# Fitting a minibinder to Hydra actinoporin-like toxin 1

This site on actinoporin-like toxin 1 from Hydra vulgaris poses a mixed chemical problem. Much of it is loop, with aromatic and aliphatic side chains lying among charged groups and exposed backbone, so a binder has to cover the greasy parts without leaving the polar ones stranded. The candidate is a helical minibinder of 93 residues.

Target sequence: ASGAALGVIAKVGVDAALQQIDDVWKGKTVRYWKCAVENRSSKTLYALGTTQESGSMTTVFADIPPKSTGVFVWEKSRGAAKGAVGVVHYKYGNKVLNIMASIPYDWNLYKAWANVHLSDHKESFSDLYKGKNGAKYPTRAGNWGEVDGTKFFLTEKSHAEFKVIFSG

Starting binder: QESKEEIRRKAEVLYKIVEIAGNDNLTIEEKAEAIKKAYLENGFKFSDESLEDTKEFLEATRKAGKKITLEEAAKYGDQVEGEEILEKALKEL

A model of the two together, with the target as the first chain:
């Protein structure tokens, strides 16, 4: 069974998984997003890599078995006037599930956005942020988005939560 | 939906950040205070936390030997929105 405090949690949904992150992880930076990726599909989502625009994933990046929820935290880089911004990639069969969040450093000038896209390759941050090359336009944080049945929600907060519900 | 006036104010702040950051006659503390004033003059809020983040950013940039250009100011914050601010501001010209 899987069930590490961070990484993957068997048989729980995004809300329970986010609560469990709160129990064991305490914030270290002024911008971060705690992410729960619920895999409702019949295949494993294999951890493939990240695309870092600013900051990085600072917790375990684990494969997500069917009916399980992956959990991780992406944090702002110390000493940079940049937010917590990037893309996480999971392999799903012969496709890649791309998950993007942008939590800005400067809320005066910028807004927060999220996107997801299941495609045949690792997608760039720019394409997901601009809604180009097959990606749909990103969803403004604070709103539920849905792309091809995958639902997602990024809170519009400096210490954000990001829920992704993947149905395959 | 951003108004044209919001876009102009955001672009003004971006231009000011570049101008202030490039002023070698100012200390990091003086640059950060001047950037704060630029935000306030354009109707934005600017917290003490933002002031400390700005000092940290300016110091990291100086240590890296990087100059802050207009594209850098727009690009590294929230790259797409910053580019949109610049594109929309250029249309005003």

All structures and outcomes here come from computation, and none has been measured. Each step alters the working design, the best binder so far. Residues belong to the binder unless assigned to the target.

Step 1. Y39F in helix 2, Y76F in a loop and V80G in helix 5 go in together. The starting binder has no reliable placement on the target, so the old residues have no assignable partners. With these substitutions, binding is predicted to weaken, and they are dropped. Losing two hydroxyls or loosening a helix with glycine could be responsible, but there are no contacts to judge by.

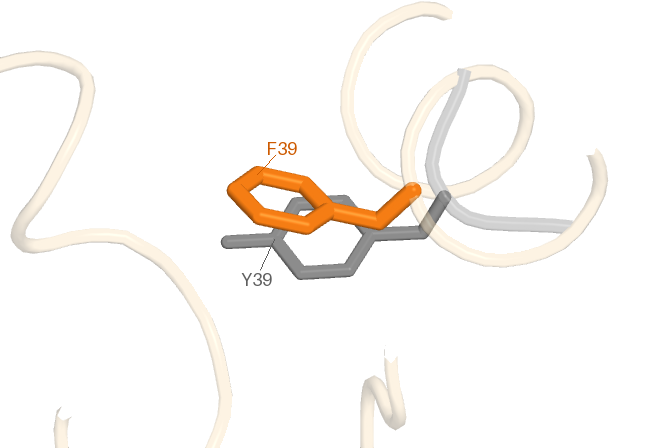
Y39F, with the old binder laid onto the new pose and the old side chain gray, the new orange; target residues, blue in these close-ups, are too distant to appear here. Throughout, dashed lines are the polar contacts of just the one model drawn; some don't hold up in repeat predictions, and the text doesn't count them.

Step 2. T54N in helix 3 and E81Q in helix 5 put amides at two positions whose partners are unknown. The predicted affinity roughly equals that of the working design, which is retained. Neither the changed polar group nor the lost charge settles the binder onto the target.

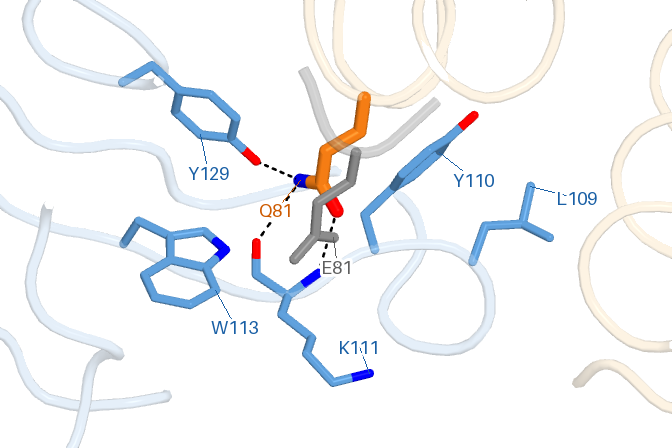
E81Q, with target L109, Y110, K111, W113 and Y129.

Step 3. V13L in helix 1 accompanies Y39H and E81V, again with no dependable contacts to start from. When introduced into this binder, the set has essentially no effect on predicted binding. Placement remains uncertain, and none of the three is carried forward.

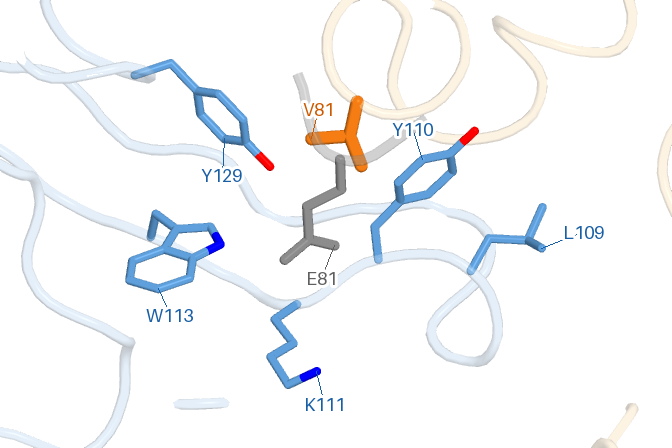
E81V, with target L109, Y110, K111, W113 and Y129.

Step 4. A74L in helix 4, Y76F and Q79P in helix 5 alter one short stretch of the still unplaced binder. Their computed effect on binding, judged against the working design, is a reduction, and they are discarded. Proline may disturb the helix, although its contribution cannot be separated from the others.

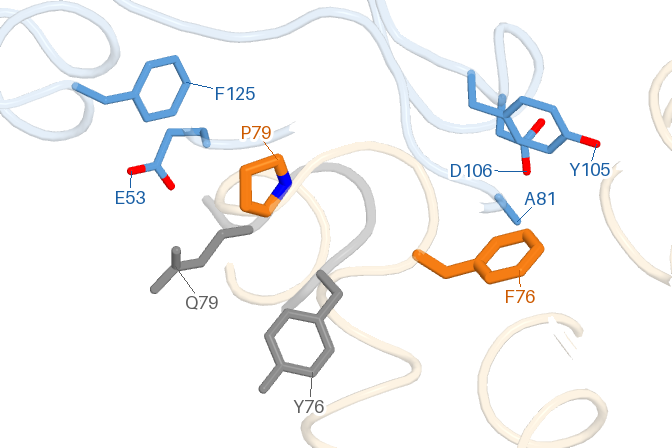
Y76F and Q79P, with the old binder superposed on the new pose, beside target E53, A81, Y105, D106 and F125.

Step 5. E81F alone exchanges a carboxylate with no established partner for an aromatic ring. Modelled engagement of the target wanes, so glutamate stays. The variant has no trustworthy pose from which to explain the loss.

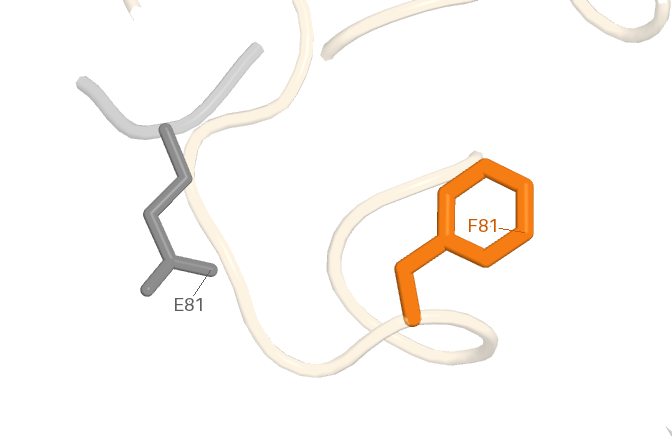
E81F, with the old binder overlaid on the new pose and no target residue near enough to draw.

Step 6. T54V replaces a hydroxyl with a methyl in helix 3, where threonine has no assignable contact. With this substitution, binding is predicted to improve slightly, and the variant becomes the working design. The binder now takes a defined position, yet V54 makes no consistent contact with the target. The benefit may be indirect, perhaps through better packing within the binder, which the polar asparagine of step 2 would not supply.

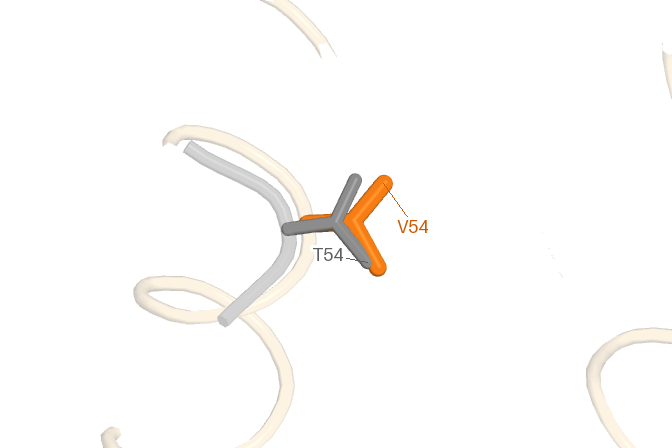
T54V, with the old binder laid onto the new pose and no target residue within drawing range.

Step 7. V80L lengthens a helix 5 side chain that rests against target F125. The predicted affinity slightly trails that of the working design, so valine is kept. The pose becomes uncertain again, leaving no contacts to explain why this conservative exchange costs anything.

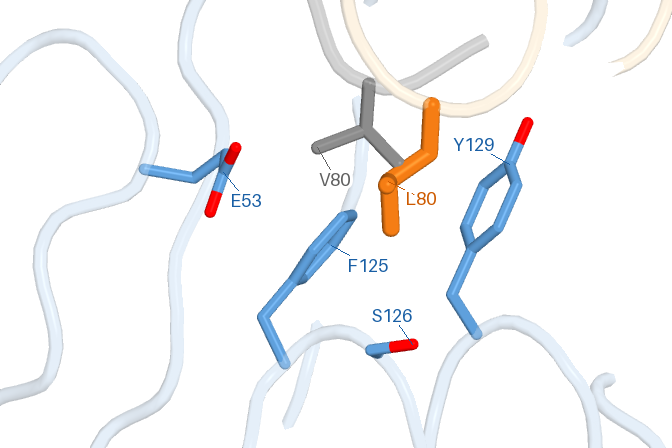
V80L, with target E53, F125, S126 and Y129.

Step 8. N25D changes a loop residue with no lasting target contact, while Y39H replaces a tyrosine that hydrogen-bonds to target D106 and lies against target D106, N108 and L109. The pair slightly improves predicted binding, and both are kept. H39 preserves the hydrogen bond and the packing with target N108 and L109, while D25 stays unengaged. Elsewhere, E49 bonds to target S158, D53 gains a backbone hydrogen bond with target Y105, and A60 meets target G79. A smaller ring may let helix 3 settle closer, though N25D could also contribute.

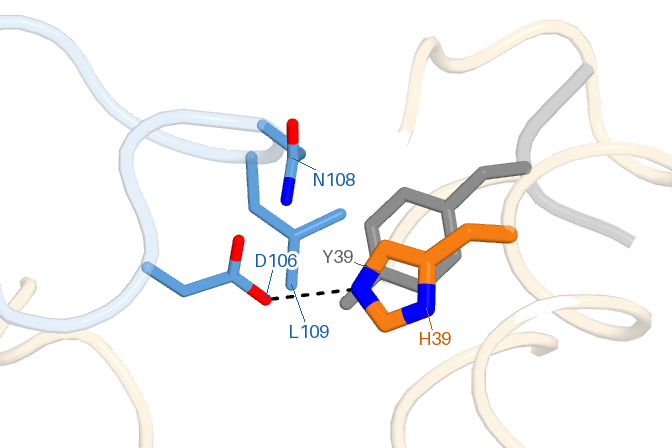
Y39H, with target D106, N108 and L109.

Step 9. Y76F removes the hydroxyl from a loop residue that lies against target A81, Y105 and D106 and makes a backbone hydrogen bond with target Y110. The computed effect on binding is about neutral, and tyrosine remains. F76 keeps the packing but loses the bond. F44 shifts from target L109 to N108, and K45 and S50 gain backbone bonds with target N108 and Y105, respectively. Meanwhile H39 loses target L109, and E49 loses target S158. These exchanges may cancel, and the ring probably matters more than its hydroxyl.

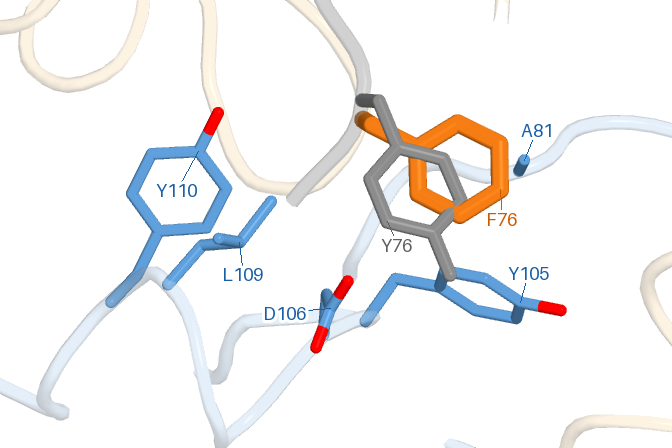
Y76F, with target A81, Y105, D106, L109 and Y110.

Step 10. H39S, K45H and F57M arrive together. H39 bonds to target D106 and contacts target N108 and L109, loop residue K45 grazes target N108, and F57 in helix 3 covers target A81. Predicted engagement wanes, and the set is rejected. The binder can no longer be placed reliably. Serine may be too short to reach the aspartate, and methionine lacks the flat face of phenylalanine.

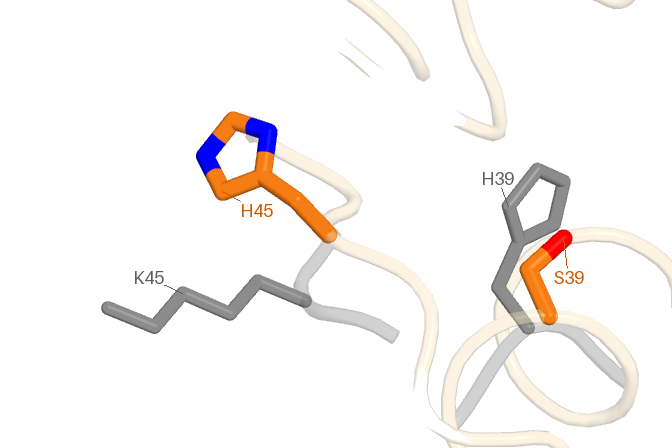
H39S and K45H, with the old binder superposed on the new pose and no target residue close enough to show.

Step 11. H39F, E49Y and F57V replace residues that respectively bond to target D106, bond to target S158 and cover target A81. If they are introduced, binding is expected to weaken, so the working design stands. Again the pose is unresolved. Phenylalanine cannot supply histidine's hydrogen bond, and valine offers less surface at position 57. Both this step and the last alter positions 39 and 57 together, so neither position can take the blame alone.

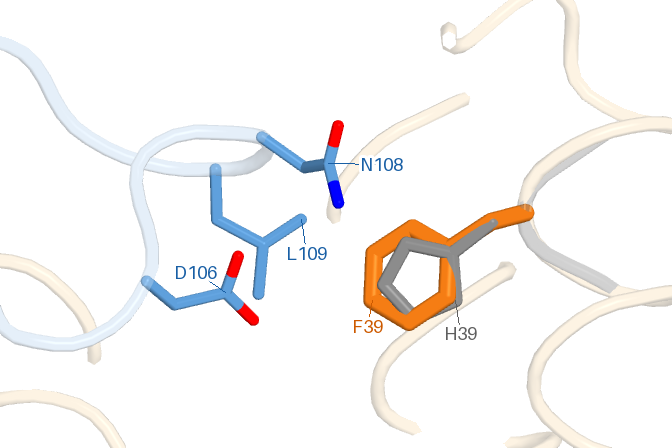
H39F, with the old binder overlaid on the new pose, beside target D106, N108 and L109.

Step 12. S50D, A74L and V80L are combined. S50 in helix 3 hydrogen-bonds to target N108, A74 has no regular partner, and V80 sits against target F125 and Y129. The predicted affinity exceeds that of the working design, and all three are adopted. D50 forms a salt bridge with target R31, L74 brushes target Y110, and L80 spreads across target F125, S126, Y129 and K130. K45 gains a backbone bond with target N108, while the bonds from E49 to target S158 and E56 to target Y105 disappear. Charge pairing and broader packing plausibly outweigh those losses. Since V80L alone is slightly unfavorable in step 7, any benefit from it seems to depend on its surroundings.

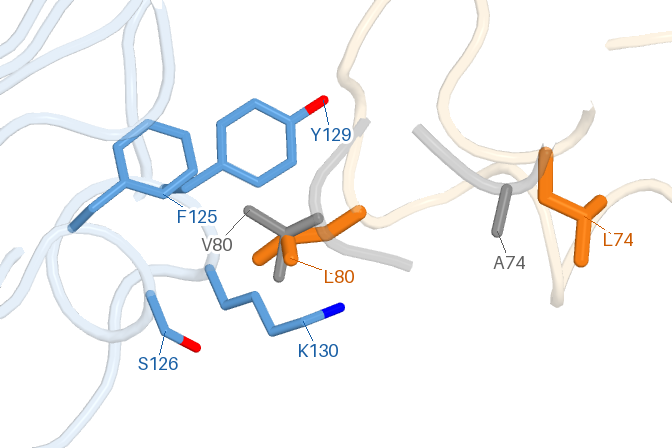
V80L and A74L, with target F125, S126, Y129 and K130.

Step 13. H39Y restores tyrosine where histidine bonds to target D106, alongside Q79E and G82A in helix 5. Q79 has no persistent contact, and G82 just reaches target Y110. When introduced into this binder, the set severely impairs predicted binding and is dropped. No dependable pose survives to show why. Tyrosine made the same hydrogen bond earlier, so it is not an obvious culprit.

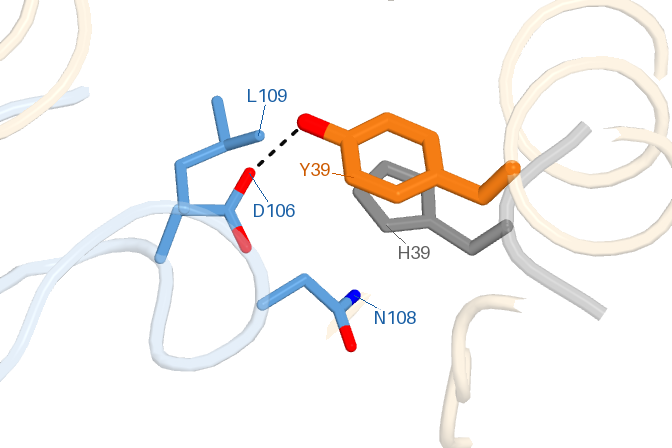
H39Y, with target D106, N108 and L109.

Step 14. G82A alone adds a methyl where glycine skims target Y110. The computed effect on binding is a large reduction, and the working design is unchanged. The binder again loses its defined placement, so this substitution could suffice to explain step 13. In this sequence background, the methyl may be hard to accommodate.

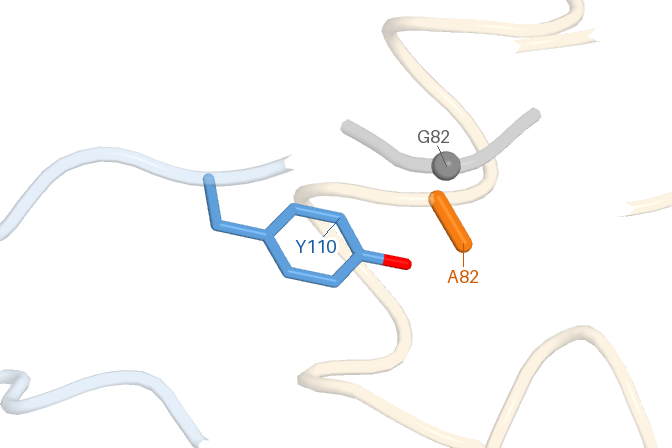
G82A, with target Y110.

Step 15. A21Y in helix 1 and Q79E change two residues without stable target contacts. Modelled engagement wanes, and neither is kept. Y21 only grazes target A81, and E79 finds no partner. Y76 gains packing with target L109, while E81 bonds to target W113 and leans on target Y129. These added contacts do not explain the decline.

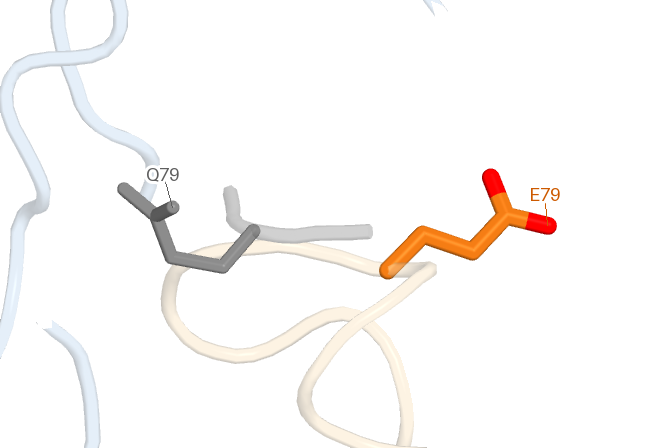
Q79E, with the old binder laid onto the new pose and no target residue near enough to appear.

Step 16. K45T, K75A and G82A go in together. K45 makes a backbone hydrogen bond with target N108, K75 in helix 4 lightly contacts target A81 and K82, and G82 skims target Y110. With these substitutions, binding is predicted to improve, and all are carried forward. T45 keeps the backbone bond and adds another hydrogen bond to target N108, while A75 retains the light contacts. A82 now nestles against target Y110, and E81 against target Y129. The alanine that is so costly alone is thus accommodated. Threonine may secure the loop, or removing lysines may ease repulsion from this lysine-rich site, but no variant separates these possibilities.

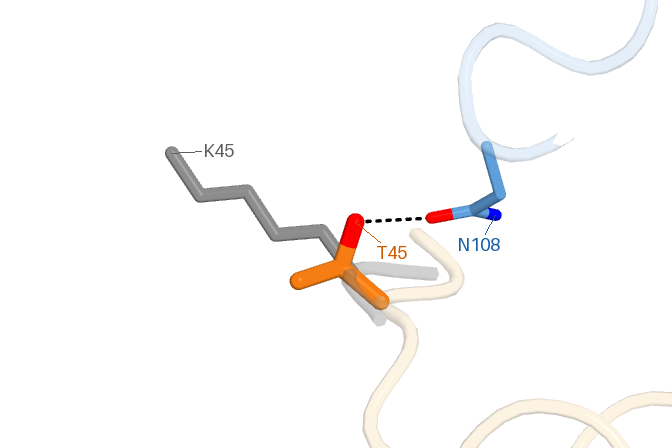
K45T, with target N108.

The best design overall is that of step 16, carrying N25D, Y39H, K45T, S50D, T54V, A74L, K75A, V80L and G82A. It is predicted to bind far better than the starting binder, with moderate confidence in the modelled interface.

Final binder: QESKEEIRRKAEVLYKIVEIAGNDDLTIEEKAEAIKKAHLENGFTFSDEDLEDVKEFLEATRKAGKKITLEEALAYGDQLEAEEILEKALKEL

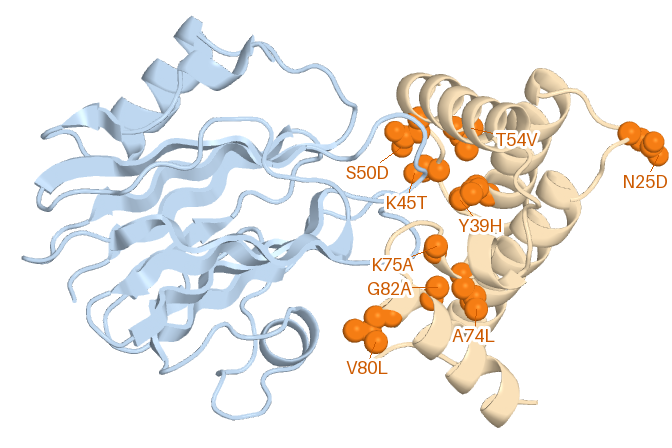
The final complex, with the target pale blue, the binder pale orange and side chains that differ from the start as orange spheres.

The predictions favor a binder that surrounds the target loop from Y105 to Y110 with both polar and nonpolar partners. On the polar side, that means a hydrogen-bonding ring at position 39 for target D106 and a small hydroxyl side chain at 45 for target N108. Packing comes from an aromatic at 76 against target A81 and Y105, F44 against target N108, K10 and L14 against target L109, and E81, A82 and I85 against target Y110.

Around that center, the favored design pairs acids with the target's bases: D50 with target R31, D53 with target K76, E56 with target R78 and E84 with target K130. F57 covers the small target residues G79 to A81, and L80 meets target F125. Many of these roles are read from the final model without a separate test. Valine at 54 is the only gain isolated by a single substitution, and a slight one; its eventual contact is a backbone bond with target Y105.

The predictions disfavor giving up H39 and F57 together, phenylalanine at 81, and the combinations that put glycine at 80 or proline at 79. They also argue against enlarging positions 80 or 82 in isolation, since leucine and alanine there are favored only in company with other substitutions.